# Side-chain changes at a nanobody interface with an McjB-domain protein

The target was the microcin J25-processing protein McjB C-terminal domain-containing protein from Nostocaceae.

Target sequence, possibly a single domain: MLVMNNDFIDQLREELDIWDNSPTECDGHSKVLSTILFNKGIEHIICCGSFQWIGHGQVSPHYWIELPSGNLTIDYRARMWCRVMKNPQLVDVEVPHSIFKSAYWNQVEYTKIQKLIPEEFGIPLEDWLFKILTVSI

Starting nanobody, numbered sequentially and not by an antibody scheme: QVQLQESGGGLVQAGGSLRLSCAASERLSSFAVIGWYRQAPGKEREFVATILNFGTLAYADSVKGRFTISRDNAKNTVYLQMNSLKPEDTAVYYCAAYRFRGGKPTFYWGQGTQVTVSS

The predicted pose of the binder on its target:
């Protein structure tokens, strides 16, 4: 039985953080995370839209994941985009990363255009995960 | 060694257009992000625009609506179409790319191409 408490979320974060450094873009990274969440039986929505870092720039299309049960957002590429937008050599950017409460970040703005559930992604999840893992060097 | 070669810079009147090109020595799909940065005299280098393999685009607020980034995978080339140019766009424009190798980001830079917009 899956319970969306702090301990569960912390453990999920540790498991998903492993993939932070994978050679994937926001689209591909969302597919990897969705595959993991699907295999764990965790309800989620794959979102497509735009990401605005207020005062700096906008990314479109951008992909992220929402966990409706906990009002949580999962996004491992927003911080990368902020580093790209400000100065690619800068470290330590205070922007959302990993798993976070959807309402906490007023420096950034997500505009959702489309919602997808895992079955609507159109790719066998096992094949997608295998492809990603075998391409990394 | 990754090599990025810019071309297409020059002198242009305000309101005019230029198209910059960046030819990469490797397939564009080998990079997580590839795009353009610029540096005006006396200022820090700033982000302009980038493009990813699956069509994600990112633009600085200062150029959105005026500049368009695109790519030609067959030619390993990324383009920056610059319209409605302003004197404030005067800068050296750098092609830049990065990718993760072993969990560490590695950045690659071109030599730059000068764009001068006269009033």
């Amino acid at each position: 039985m899956l319970v969306m408490n702090n301990d569960f979320i912390d453990q999920l974060r540790e498991e998903l953080d492993i993939w932070d450094n994978s050679p994937t873009e926001c689209d591909g990274h969302s597919k990897v995370l969705s595959t993991i969440l699907f295999n764990k039986g965790i309800e989620h929505i794959i979102c497509c839209g735009s990401f605005q870092w207020i005062g700096h720039g906008q990314v479109s299309p951008h992909y992220w994941i929402e966990l409706p049960s906990g009002n949580l957002t999962i996004d491992y590429r927003a911080r990368m985009w902020c580093r790209v937008m400000k100065n690619p050599q800068l470290v330590d950017v205070e922007v959302p990363h990993s798993i976070f409460k959807s309402a906490y970040w007023n420096q950034v703005e997500y505009t959702k255009i489309q919602k997808l559930i895992p079955e609507e992604f159109g790719i066998p999840l096992e094949d997608w995960l295998f492809k990603i893992l075998t391409v990394s060097i | 060694q990754v090599q990025l070669q810019e071309s297409g810079g020059g002198l242009v009147q305000a309101g005019g257009s230029l198209r910059l090109s960046c030819a990469a020595s490797e397939r564009l799909s080998s990079f997580a992000v590839i795009g353009w940065y610029r540096q005006a005299p006396g200022k820090e280098r700033e982000f302009v625009a980038t493009i990813l393999n699956f069509g994600t685009l990112a633009y600085a607020d200062s150029v959105k609506g005026r500049f368009t980034i695109s790519r030609d995978n067959a030619k390993n080339t990324v383009y920056l179409q610059m319209n409605s140019l302003k004197p404030e766009d005067t800068a050296v424009y750098y092609c830049a790319a990065y990718r993760f190798r072993g969990g560490k980001p590695t950045f690659y830079w071109g030599q730059g191409t000068q764009v001068t917009v006269s009033s």

Every structure and every statement about binding here came from computational prediction, not from measurement.

## CDR2 and its surroundings

Round 1 made the changes T56H+A58Y in the binder's CDR2. T56 had hydrogen-bonded to the backbone of target P61 and rested against target P61 and W81, while A58 lay against target V59 and W81. In the prediction, the variant looked like a worse binder than the starting design, which remained the incumbent. It could not be placed reliably on the target, so its new contacts were unknown. Both changes replaced small side chains with rings, which may have crowded the surface around target W81.

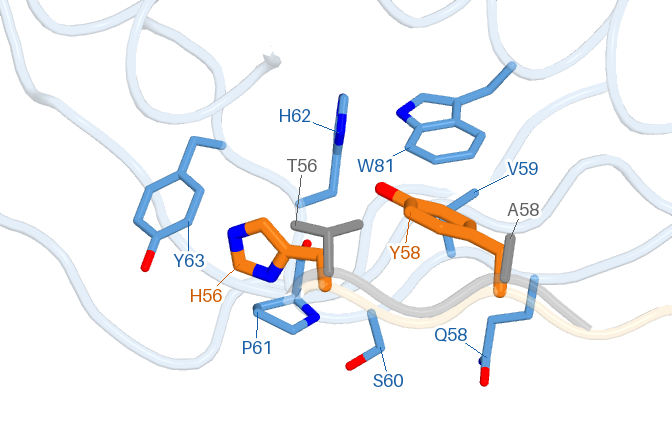
T56H+A58Y laid onto the earlier design's pose near target V59, P61 and W81, with old side chains in gray, new ones in orange and target residues in blue. Each close-up shows one of several predicted models, with close polar atoms joined by dashes; only those that persist from model to model count as bonds in the text.

Round 2 combined G55Y+F100S+F107I. In CDR2, G55 had only grazed target S60 and P61. In CDR3, F100 had brushed target N21 and S22, and F107 had leaned on target P88. Placed in the incumbent, these changes shifted predicted binding unfavorably. No dependable arrangement of the complex emerged. Removing aromatic surface from CDR3 was one possible cost, but it could not be separated from the loss of the flexible glycine.

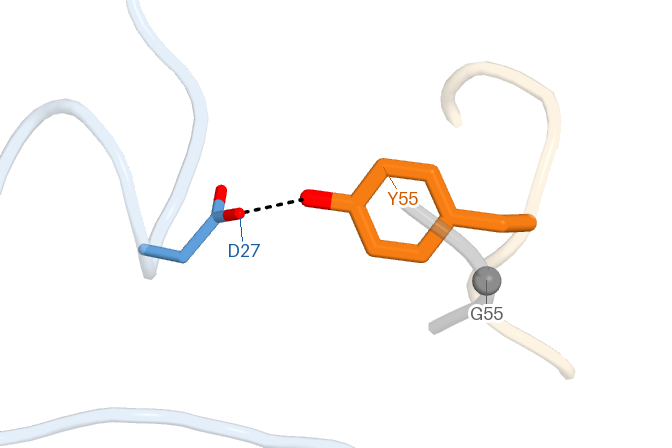
G55Y, shown with target D27.

Round 3 tried L52K+N53R+F100L. Binder L52 had sat against target E25 and W81, N53 had hydrogen-bonded to that same glutamate, and F100 had lightly touched target N21 and S22. In this variant, the binder's predicted hold on the target was weaker, and its position was uncertain. Positive charges near a glutamate can seem attractive, but lysine and arginine are long and may not have fitted where shorter residues already reached it.

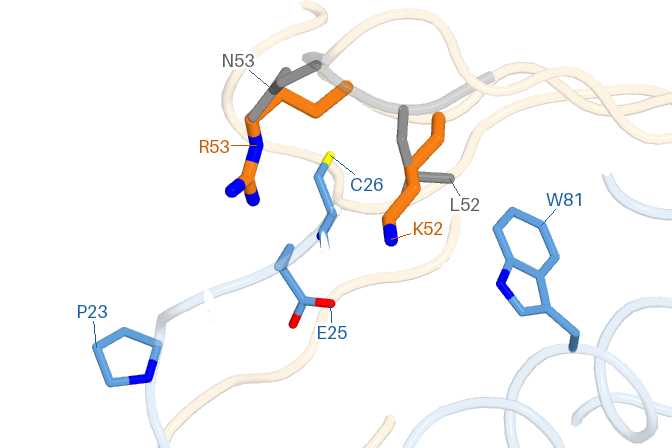
L52K and N53R, shown with target P23, E25, C26 and W81.

Round 4 introduced G55L+T56N, replacing the glycine that skimmed target S60 and P61 and the threonine bonded to the backbone of target P61. The variant was predicted to be a poorer binder than the incumbent and gave no trustworthy contacts. Asparagine can form hydrogen bonds, but it differs from threonine in reach and shape. That mismatch was a plausible cause, although the leucine could also have contributed.

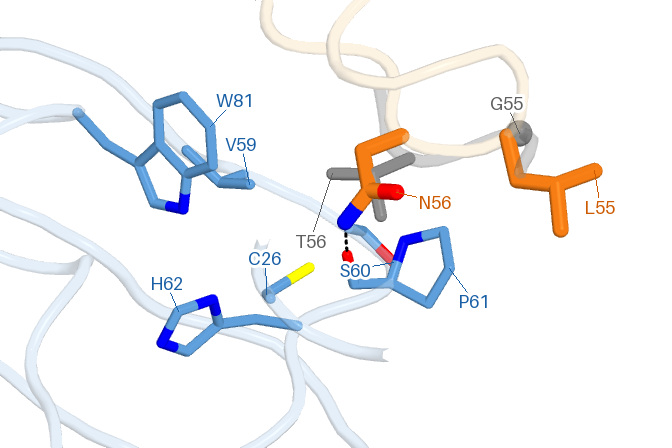
G55L+T56N, shown with target S60, P61, H62 and W81.

Round 5 tested T56V alone, at the threonine that contacted target P61 and W81. The change moved computed binding in an unfavorable direction and left the binder without a well-defined placement. Valine has nearly the shape of threonine, with a methyl group in place of the hydroxyl. The comparison therefore suggested that filling the space was not enough, and that the hydrogen bond to the target backbone mattered.

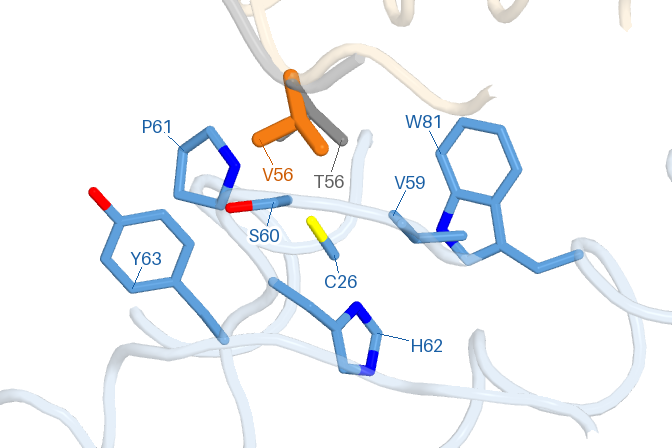
T56V laid onto the earlier design's pose, with target S60, P61, Y63 and W81.

Round 6 made L52K+A58V+Y59T. Binder L52 and A58 had both touched target W81, along with target E25 and V59 respectively, while Y59 had paired its backbone with that of target Q58. The modelled hold on the target was weaker, and the geometry of the complex was unresolved. Threonine could in principle have kept a backbone bond, which cast some suspicion on the changes beside target W81, but none was isolated.

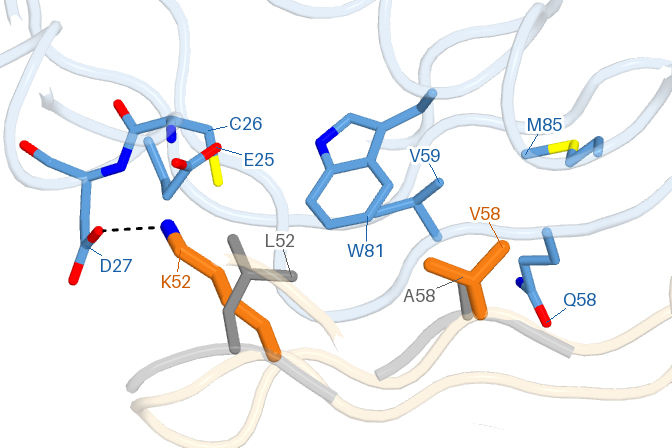
L52K and A58V, shown with target E25, V59, W81 and M85.

Round 7 brought together N53R+G55W+Y59H. N53 had bonded to target E25, G55 had made glancing contact with target S60 and P61, and Y59 had bonded to the backbone of target Q58. This variant looked like a worse binder than the incumbent in the prediction, with no reliable binding arrangement. It shared N53R with round 3, which hinted that arginine was a poor substitute there without proving it.

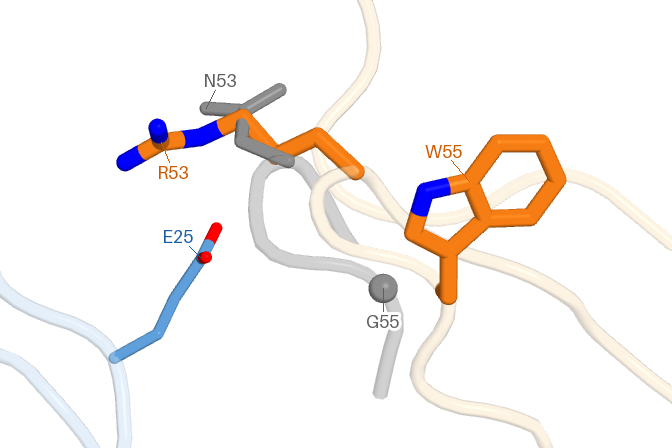
N53R and G55W, shown with target E25.

Round 8 paired N53H+A58V, altering the asparagine bonded to target E25 and the alanine against target V59 and W81. In the incumbent, the pair shifted predicted binding unfavorably. Again no contacts could be assigned with confidence. Histidine may have disturbed the hydrogen bond, or the branched valine may have needed more room than alanine. The starting design was still the incumbent.

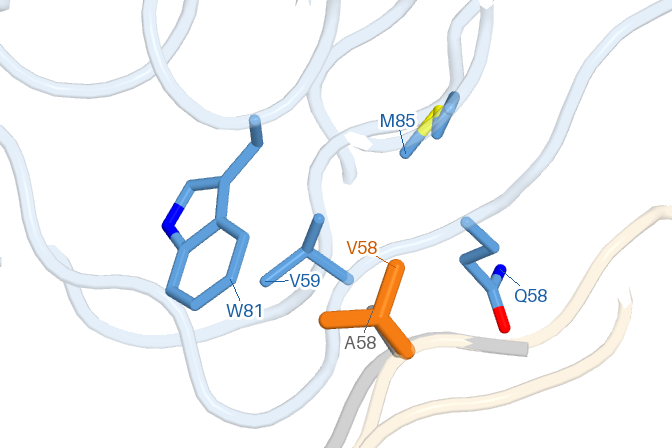
A58V, shown with target Q58, V59, W81 and M85.

## The CDR3 edge

Round 9 made the single change P105E in CDR3, where the proline had no consistent contact with the target. In this variant, the binder's predicted hold was stronger, and P105E was carried forward. The glutamate made no steady contact either, and binder Y98 lost its contact with target M80, so the contacts did not explain the gain. Attraction to nearby target R83 was one possibility, and release of the proline's constraint on the loop was another.

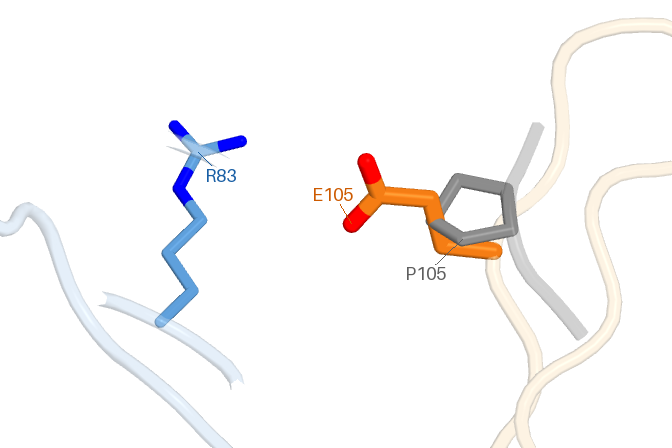
P105E, shown with target R83.

## CDR2 along target E25, S60 and W81

Round 10 tried L52S+L57T. L52 had rested against target E25 and W81, and L57 had formed a backbone-to-backbone hydrogen bond with target S60. The variant looked like a better binder in the prediction and became the incumbent.

S52 kept the leucine's contacts and added a hydrogen bond to target E25. T57 preserved the backbone pairing and also bonded to the backbone of target S60 through its side chain. Elsewhere, binder V33 and T50 came into contact with target W81. Small hydroxyl-bearing residues seemed to suit these polar partners, though neither change could be credited alone.

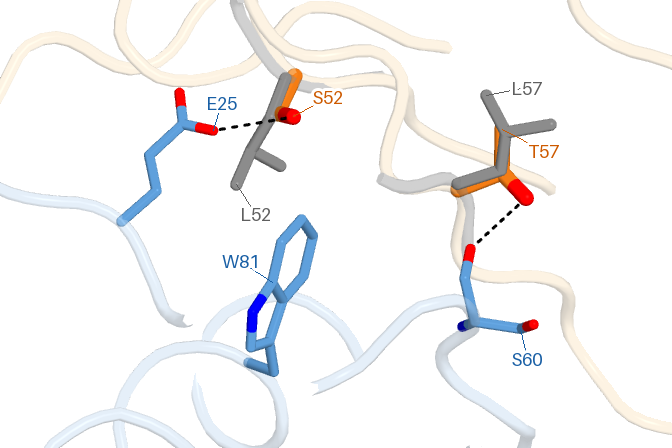
L52S+L57T, shown with target E25, S60 and W81.

Round 11 made T56W+T57L. T56 had bonded to the backbone of target P61 and touched target W81, while T57 had engaged target S60 through both backbone and side chain. These changes shifted predicted binding very unfavorably and were not kept.

W56 lay against target D27, P61 and Y63, but had neither the hydrogen bond nor the contact with target W81. L57 retained only the backbone pairing. Binder T50 also parted from target W81, and binder A58 from target M85. The larger nonpolar surface apparently could not make up for the missing hydroxyls, in line with round 5.

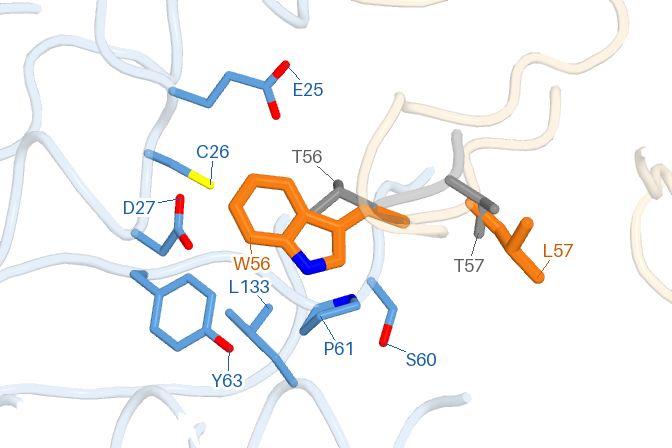
T56W+T57L, shown with target D27, S60, P61 and Y63.

Round 12 tested F54Y, adding a hydroxyl to a ring that, in the incumbent, lay against target E25. The computed hold on the target was essentially unchanged, and the incumbent stayed. Y54 touched target D27 as well as E25 but formed no hydrogen bond, which may be why the extra contact brought no clear benefit.

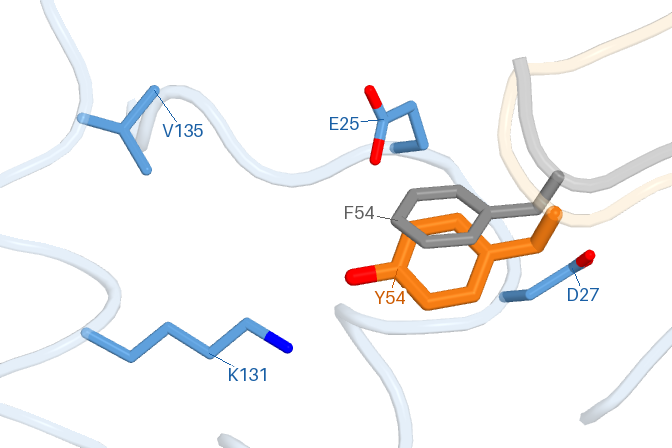
F54Y, shown with target E25, D27, K131 and V135.

Round 13 examined G55W alone, at the glycine that only grazed target S60 and P61. In the prediction, the variant looked like neither a better nor a worse binder, and it was not adopted. The tryptophan itself scarcely met those same residues. Binder R45 and F107 gained contacts with target P88 and L90 respectively, while binder A58 lost target M85. The side chain probably pointed away from the interface. This tolerance suggested that the accompanying changes mattered more in rounds 2, 4 and 7, although those were made in an earlier incumbent.

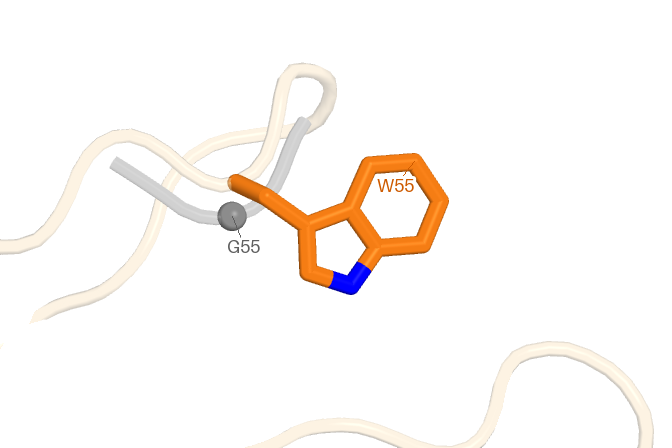
G55W, with no target residue close enough to be drawn.

Round 14 introduced A58D where the alanine had nestled against target V59, W81 and M85. Placed in the incumbent, the change shifted predicted binding sharply for the worse and was dropped. The complex had no dependable geometry. A likely reason was the cost of stripping water from a carboxylate to bury it among nonpolar side chains. Aspartate is also larger than alanine, as were the tyrosine and valine tried here in combinations, so limited space could have played a part throughout.

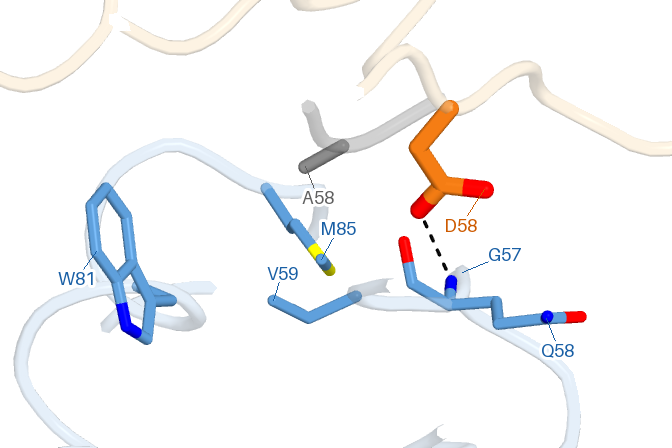
A58D, shown with target Q58, V59, W81 and M85.

## The CDRs and the target's D20 to E25 stretch

Round 15 combined I34V+F54S+F100R. I34 in CDR1 had no persistent target contact, F54 in CDR2 lay against target E25, and F100 in CDR3 just brushed target N21. The binder's predicted hold was stronger, and all three changes were kept.

S54 hydrogen-bonded to target E25 through both backbone and side chain. R100 bonded to the backbone of target D20 and lay along target M80, though it also approached the like charge of target R77. V34 still made no steady contact. Binder Y37 moved from target P88 to N87, and binder Y98 and E105 reached target L90, while binder T50 and A58 lost target W81 and M85 respectively. The new hydrogen bonds plausibly outweighed these losses and any repulsion, but the share of each change remained unknown.

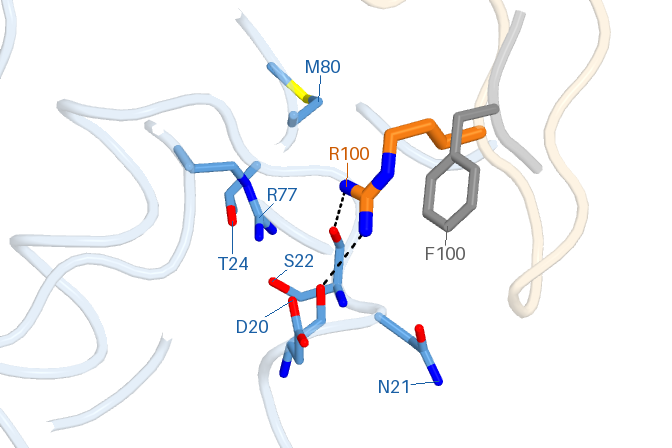
F100R, shown with target D20, N21, R77 and M80.

## The whole interface

The best design in the series carried I34V+L52S+F54S+L57T+F100R+P105E. Its predicted binding ranked far above that of the start, and its interface was modelled with confidence. In this model, binder E105 formed a salt bridge with target R83. Binder S52 still touched target E25 and W81, but without the hydrogen bond seen in round 10.

Final sequence: QVQLQESGGGLVQAGGSLRLSCAASERLSSFAVVGWYRQAPGKEREFVATISNSGTTAYADSVKGRFTISRDNAKNTVYLQMNSLKPEDTAVYYCAAYRRRGGKETFYWGQGTQVTVSS

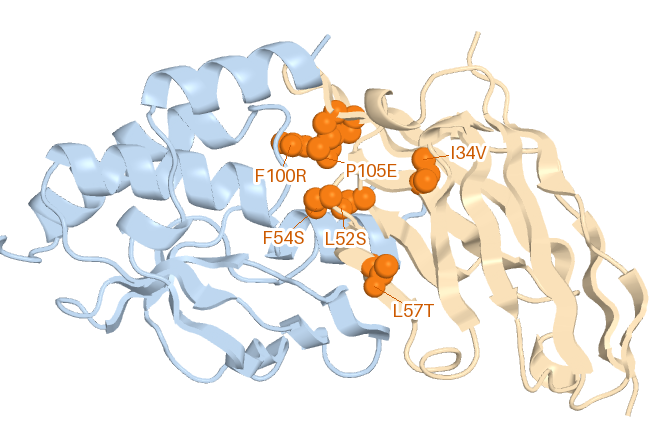
The whole final complex, with the target in pale blue, the binder in pale orange and side chains that differ from the start as orange spheres.

The predictions favored a binder whose CDR2 ran along the target strand from H56 to S60. Binder T57, Y59 and framework D61 paired with its backbone, while D61 and K64 also bonded to target Q52 and Q58 respectively. The clearest side-chain preferences were for threonine at binder position 56, with its hydroxyl directed to the backbone of target P61, and for a small nonpolar residue at position 58 against target V59 and W81. Small hydroxyl-bearing residues were also favored at binder positions 52, 54 and 57, though only combined changes supported this.

Around the target helix bearing M80 to M85 and the loop after it, the favored design kept a largely aromatic surface made of binder V33, Y37, F47, Y98, F107 and W109. It added glutamate at binder position 105 near target R83 and, as part of a combination, arginine at position 100 reaching target D20.

The predictions argued against removing the hydroxyl at binder position 56 or placing an acidic residue at 58. Less directly, they disfavored bulk at either site and long basic residues at binder positions 52 and 53. Extra bulk at binder position 55 was tolerated when tested alone, but offered no predicted gain.